The binder, a nanobody, covers a stretch of β-sheet on a bacterial BrnT family toxin, along with neighbouring loops and a little of a helix. This surface mixes hydrophobic side chains, polar groups and exposed backbone.

Target sequence: MHYIHTIDGVKPTFDPKKNAINLRRHKVSLTEGDGVLNDPLALTIEDDTAEGEQRFISIGMNSFGRLMVVVYTHRGENLRFISVRHAEPKERRAYEKGI

Starting nanobody: QVQLVESGGGLVQAGDSLRLSCAASGRTSGISALAWFRQAPGKEREFVAAIYRSDDLTYYADSVRGRFTISKDNAKNTVNLRMNSLKSEDTAIYYCAALEKSGFVNIYNPNSYDYWGQGTQVTVSS

Structure prediction before any mutation:
Amino acid sequence: MHYIHTIDGVKPTFDPKKNAINLRRHKVSLTEGDGVLNDPLALTIEDDTAEGEQRFISIGMNSFGRLMVVVYTHRGENLRFISVRHAEPKERRAYEKGI
Amino acid sequence: QVQLVESGGGLVQAGDSLRLSCAASGRTSGISALAWFRQAPGKEREFVAAIYRSDDLTYYADSVRGRFTISKDNAKNTVNLRMNSLKSEDTAIYYCAALEKSGFVNIYNPNSYDYWGQGTQVTVSS
């Protein structure tokens, strides 16, 4: 089964340097964001940054059933993961309420 | 304050293509995303596709991925759904919906959307 399907079956990409930072900071690989955007219960918000690049934040279950928070954007036609971490208790509560 | 009008529905044969359009009018500046939902007789309204107004980020239901393409024309305040390789199970009333900017929302859930069109019928015969 395909993992990320928000853009016509194209898998998300990530910068190896950002993956290394994410591993050090959050103890998970950016690849652990796989499946989050396919979660029918995922919660999403637009995150306008000062740098002008449009980013999105999603809270959802990854392909392994773990609740993650993913920051992502797209470059041209490619979806790119920037940050992935486990959801914190307040984020889990928001997810469970659906708000 | 936001009005959505769908067009482009009709009767087609399996394998055909069809293009739906949704025109948004009124106070649209607060709209963050536009989406298509559909409802077949006896079924719940289901998510089809969504696109953000400020970006080209798109979401698709698994059942339509690779066959349907959502696109937008911000100058005309329209969103379009190109439906290729239509199947009888695509028969439904297709609704345009608009999401106001707010906090976290479930973009797949119809209850997240603030404005709805009246719908356009798509019928796919074999």

Every structure and binding outcome here comes from computation, not measurement. Numbering runs sequentially along each chain, without an antibody scheme, and residues are the binder's unless assigned to the target. Each mutant is made from, and compared with, the best design so far.

## V105G

V105, in CDR3, forms a backbone-to-backbone hydrogen bond with target T44. What does V105G do to binding?

It reduces predicted binding, and the mutant cannot be placed reliably. Glycine could make the same bond, so the likely cost is a floppier backbone.

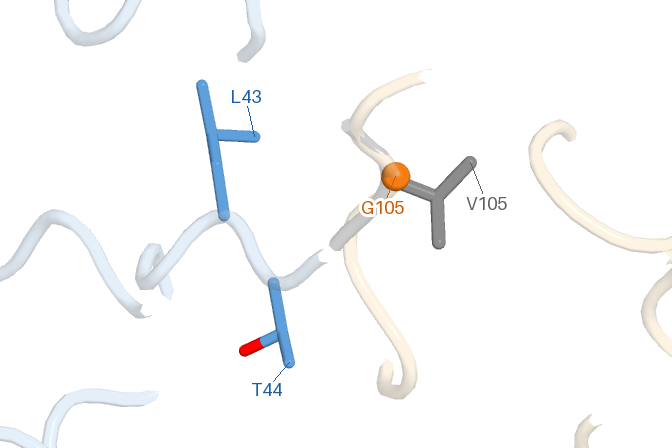
V105G beside target L43 and T44, with the old side chain in gray, the new in orange and target residues in blue. Throughout, dashed lines are the polar contacts of just the one model drawn; the text goes by what most predictions agree on, which may be fewer bonds.

## G103A

Nearby, G103 grazes target T44 and I45. Does G103A bind more or less avidly?

Less avidly, by prediction, with no dependable pose. Perhaps the loop needs a shape that glycine adopts more easily.

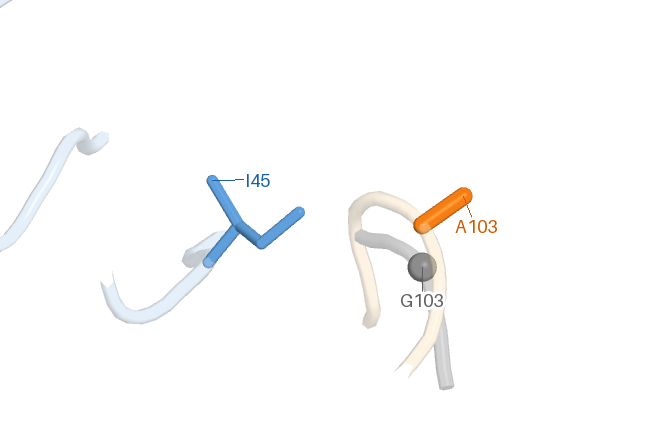
G103A beside target I45.

## Y52R, F104N and I107L

Y52, in CDR2, rests against target E46 and F56. F104 covers target L43, T44, I45, I57 and I59, while I107 brushes target A42. Do Y52R, F104N and I107L make the binder stick better?

No, predicted binding is far worse and the pose uncertain. Polar asparagine seems ill suited to that hydrophobic patch, but the mutations cannot be judged separately.

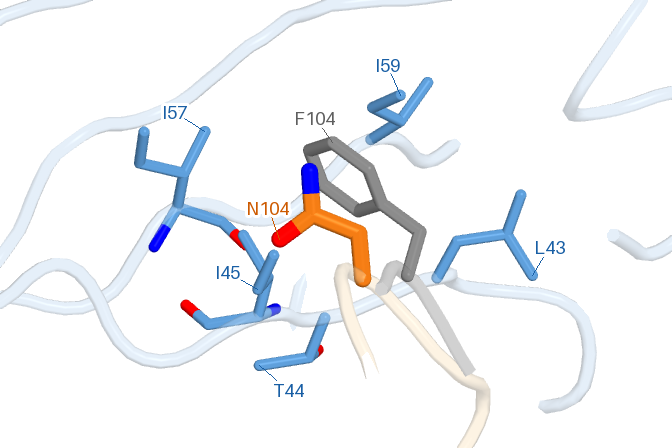
F104N laid onto the earlier pose, against target L43, T44, I45, I57 and I59.

## S54R, Y59F and V105L

In CDR2, S54 hydrogen-bonds to target E46 and Y59 to target Y72, while V105 pairs with the backbone of target T44. Does combining S54R, Y59F and V105L help or hurt?

It hurts predicted binding badly, leaving no trustworthy pose. Losing the bonding hydroxyls may be responsible, though added bulk could also contribute.

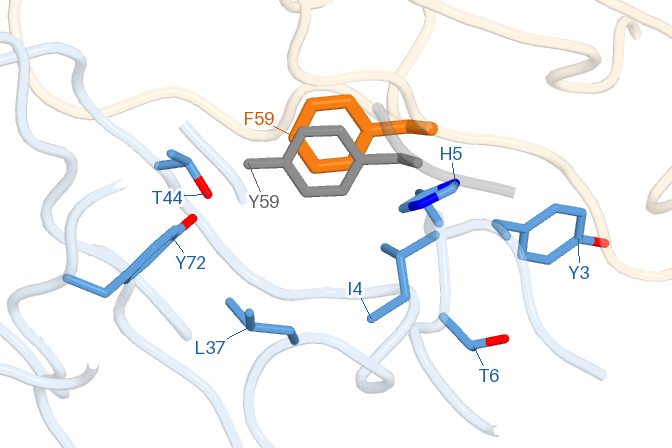
Y59F near target H5, L37, T44 and Y72.

## I107D

I107 makes only glancing contact with target A42. What is the consequence of I107D?

Modelled binding weakens, and the placement becomes unclear. Aspartate may be costly to strip of water so near the interface.

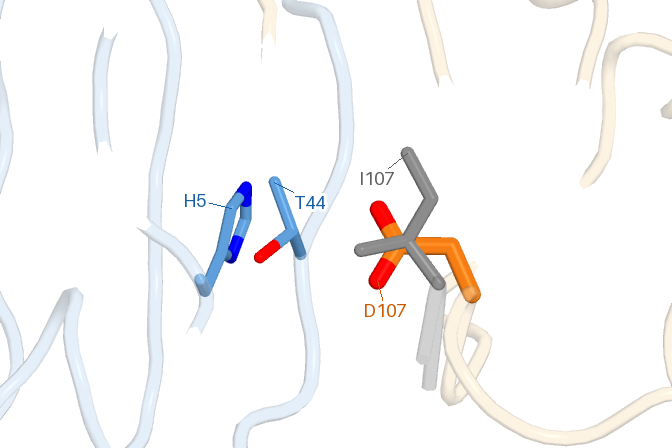
I107D near target H5 and T44.

## S32M

S32, in CDR1, just reaches target E46. Would you expect S32M to bind more or less tightly?

Less tightly, according to the prediction. No settled pose shows why, but there may be too little room for methionine.

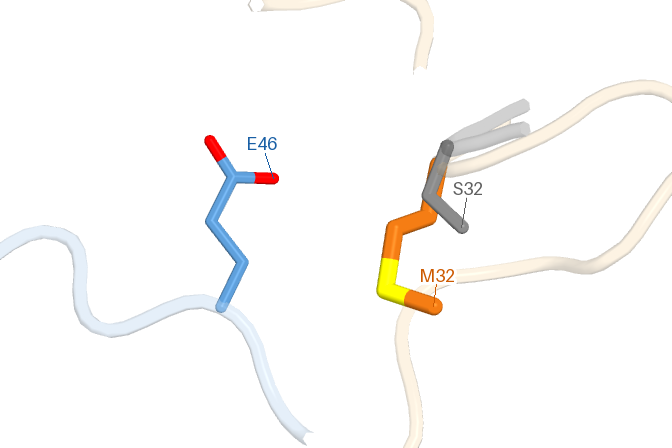
S32M beside target E46.

## Y52M, N106I and Y108N

Y52 leans on target E46 and F56. N106 hydrogen-bonds to the backbone of target P40 and touches target L41; Y108 bonds to the backbone of target L37 and rests on target P40. Do Y52M, N106I and Y108N improve the grip?

No, computed binding falls sharply, with no reliable pose. Aromatic packing and hydrogen bonds probably suffer together, in unknown proportions.

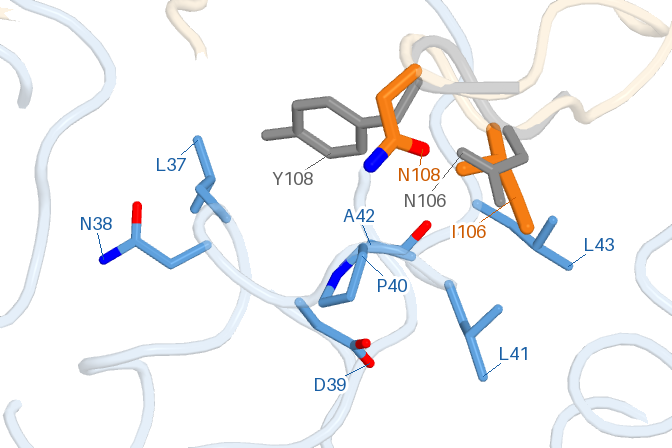
N106I and Y108N laid onto the earlier pose, along target L37 to L43.

## F104W

F104 lies across target L43, T44, I45, I57 and I59. Does F104W help or hurt?

It helps predicted binding, and this becomes the best design so far. Tryptophan meets the same residues, so its larger ring system plausibly covers the patch more fully.

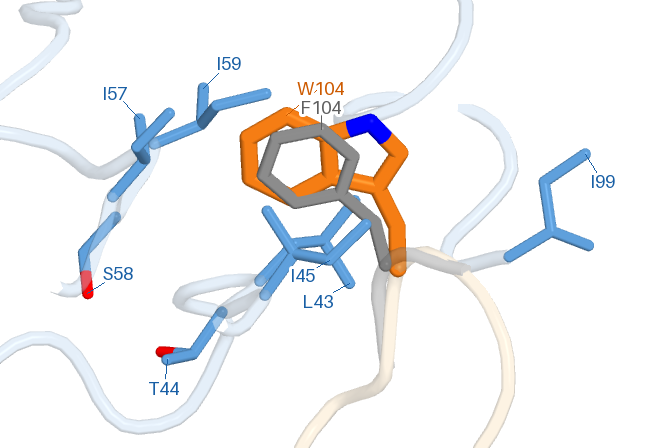
F104W against target L43, T44, I45, I57 and I59.

## Y52T, Y59G and G103Q

Y52 contacts target E46 and F56, Y59 bonds to target Y72, and G103 skims target T44 and I45. How would you sum up the effect of Y52T, Y59G and G103Q?

Predicted binding is greatly reduced, and no clear pose emerges. CDR2 loses aromatic rings while CDR3 loses a flexible glycine, and either could matter.

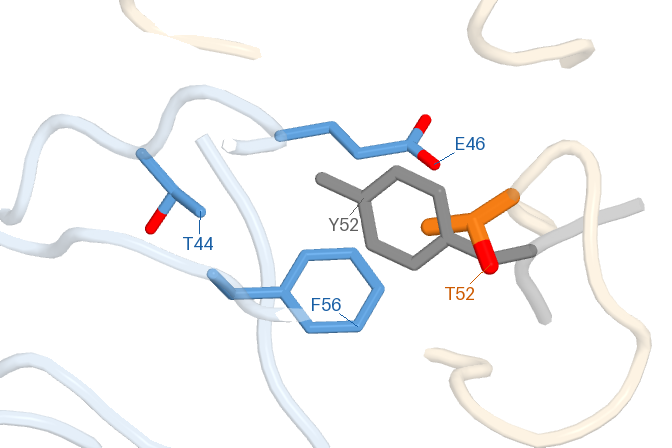
Y52T near target T44, E46 and F56.

## S32A

S32 lightly touches target E46. Is S32A a more or less avid binder?

About equally avid in the prediction, so serine stays. Alanine still only grazes target E46. Elsewhere, F47 meets target I4 and Y60 pairs its backbone with that of target H5, yet these added contacts bring no evident gain.

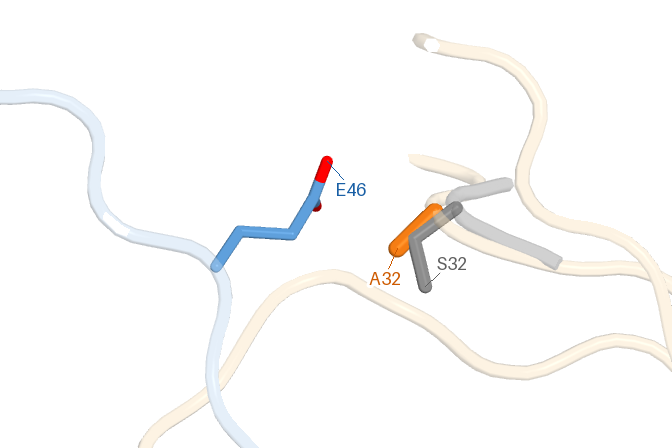
S32A beside target E46.

## W104L

W104 spans target L43, T44, I45, I57 and I59. Does W104L make the binder hold on better?

No, it is predicted to bind far worse, with no convincing placement. Hydrophobicity alone appears insufficient: this patch seems to want a broad, flat ring.

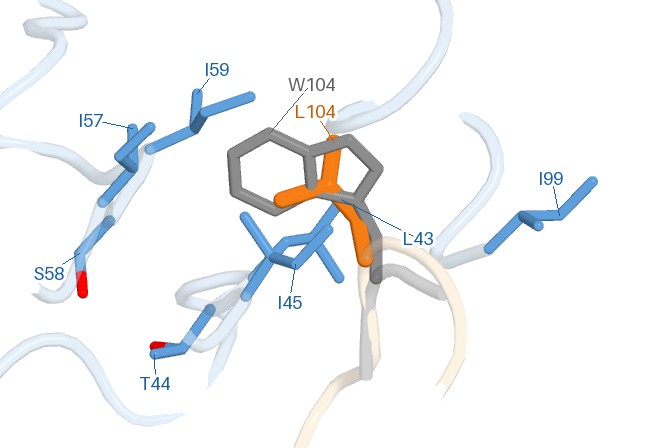
W104L against target L43, T44, I45, I57 and I59.

## Y108D

Y108 hydrogen-bonds to the backbone of target L37 and lies against target P40. Is Y108D a help or a hindrance?

A serious hindrance to modelled binding, and the pose is unresolved. Aspartate is probably too short for that bond, and has no ring to lay against proline.

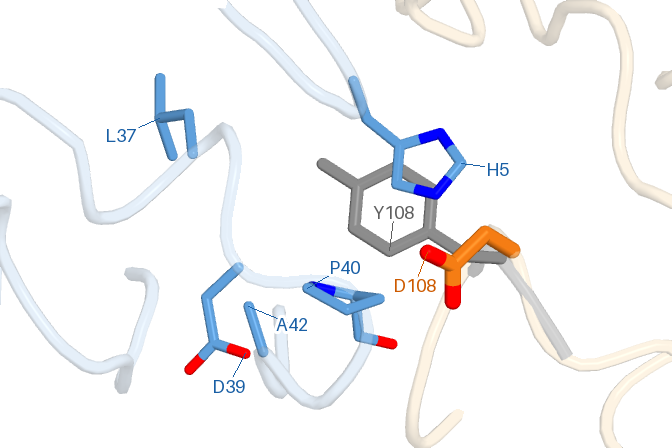
Y108D laid onto the earlier pose, near target L37, D39 and P40.

## S32P

S32 sits at the fringe of target E46. What follows from S32P?

Predicted binding is essentially unaltered, and the mutation is not kept. Proline makes the same faint contact. Taken with alanine and methionine, this suggests that compact residues are tolerated here and long ones less so.

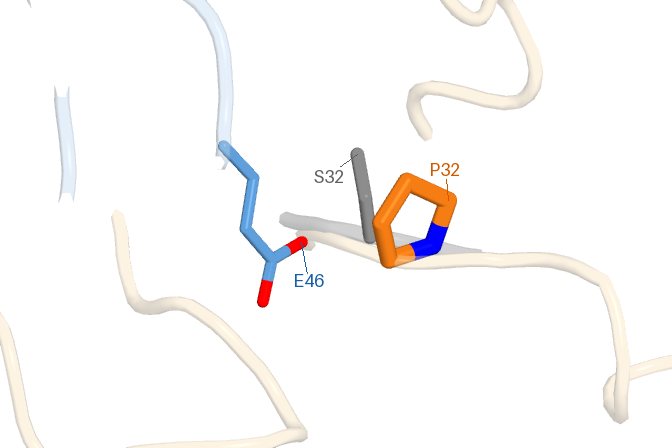
S32P beside target E46.

## I107L

In the best design so far, I107 has no consistent contact with the target. Does I107L bind more or less avidly?

More avidly, by prediction, so it is carried forward alongside F104W. Leucine settles against target T44, perhaps because it branches farther from the backbone. Its earlier appearance with Y52R and F104N shows how a poor combination can include a useful mutation.

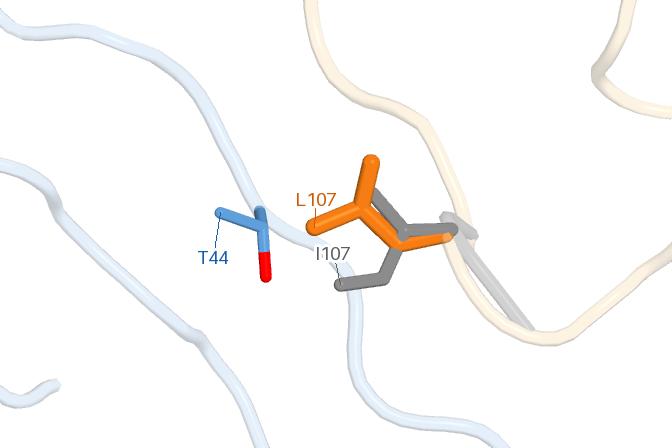
I107L beside target T44.

## L107E

L107 now rests on target T44. Does L107E improve binding?

No, computed binding is much worse and the placement doubtful. As with aspartate, the likely trouble is a negative charge where a nonpolar side chain fits.

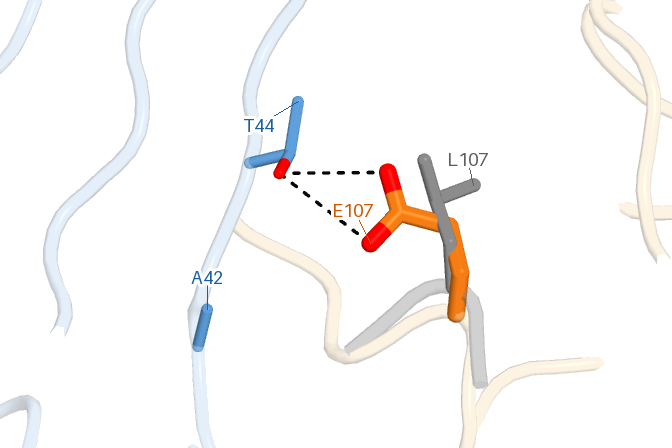
L107E near target A42 and T44.

## Y52F, D55S and L57A

Y52 touches target E46 and F56. D55 contacts target Q54, F56 and H74, hydrogen-bonding to the last, and L57 lies against target F56, Y72 and H74. Do Y52F, D55S and L57A together help or hurt?

They help predicted binding, and all are kept. The pose shifts: F52 adds target T44 to its contacts, S55 trades the old partners for a hydrogen bond to target E46, and A57 retains target F56 and H74. Y59 also gains packing and a hydrogen bond with target H74. Smaller side chains may let CDR2 seat more snugly, though no single mutation can claim the credit.

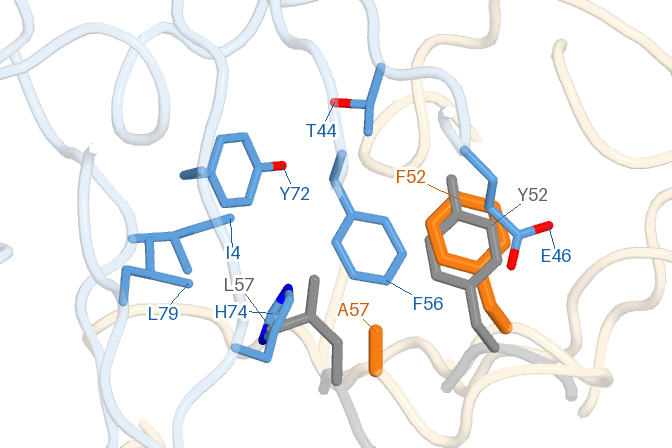
L57A and Y52F near target T44, E46, F56, Y72 and H74.

## F52A, Y59W and Y108I

F52 meets target T44, E46 and F56. Y59 contacts target L37, Y72 and H74, hydrogen-bonding to the latter pair. Y108 bonds to the backbone of target L37 and leans on target P40. What do F52A, Y59W and Y108I do to binding?

They greatly reduce predicted binding. A52 scarcely reaches target F56, W59 lies on target I7 and F56 without tyrosine's bonds, and I108 keeps only target P40. S55 loses its bond to target E46 and touches target Q54, while framework R65 meets target G9. The new contacts apparently cannot replace the lost packing and hydrogen bonds.

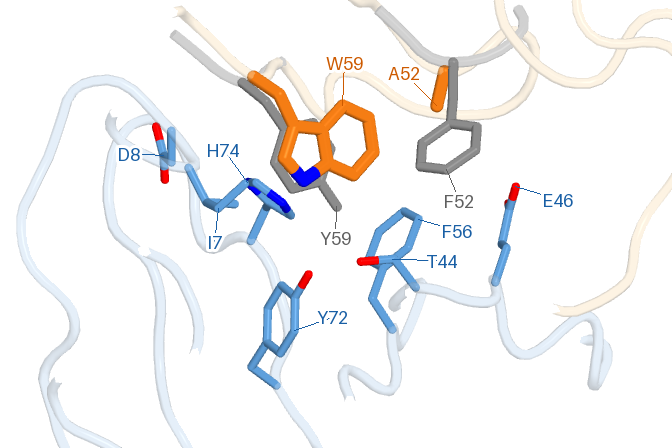
Y59W and F52A near target I7, T44, E46, F56, Y72 and H74.

## What this target wants

The best design overall carries Y52F, D55S, L57A, F104W and I107L. It is predicted to bind far better than the start, with a confidently modelled interface.

Final nanobody: QVQLVESGGGLVQAGDSLRLSCAASGRTSGISALAWFRQAPGKEREFVAAIFRSSDATYYADSVRGRFTISKDNAKNTVNLRMNSLKSEDTAIYYCAALEKSGWVNLYNPNSYDYWGQGTQVTVSS

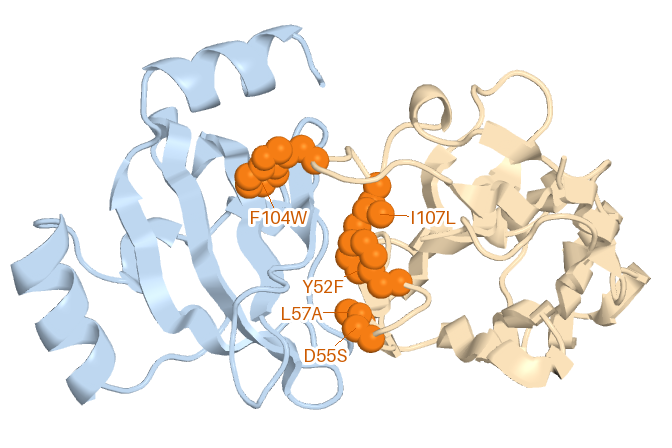
The final complex, with the target pale blue, the binder pale orange and side chains that differ from the start as orange spheres.

In CDR3, the predictions favor a large aromatic at 104 over target L43, I45, I57 and I59, with tryptophan ahead of phenylalanine. Around it they favor glycine at 103, valine at 105 pairing with the backbone of target T44, and leucine at 107 against that same threonine. Tyrosine at 108 supplies both a ring and a bond to the target's backbone. N106 also bonds to that backbone, though it is never tested alone.

In CDR2, where the evidence comes only from combinations, they favor phenylalanine at 52 against target F56, small residues at 55 and 57, and hydroxyls that can bond: S54 and S55 to target E46, and Y59 to target Y72 and H74. Framework D62 and R65 add untested bonds to the backbone around target H5.

The predictions argue against acidic residues at 107 or 108, leucine in place of the ring at 104, even a small side chain at 103, glycine at 105 and a long side chain at 32.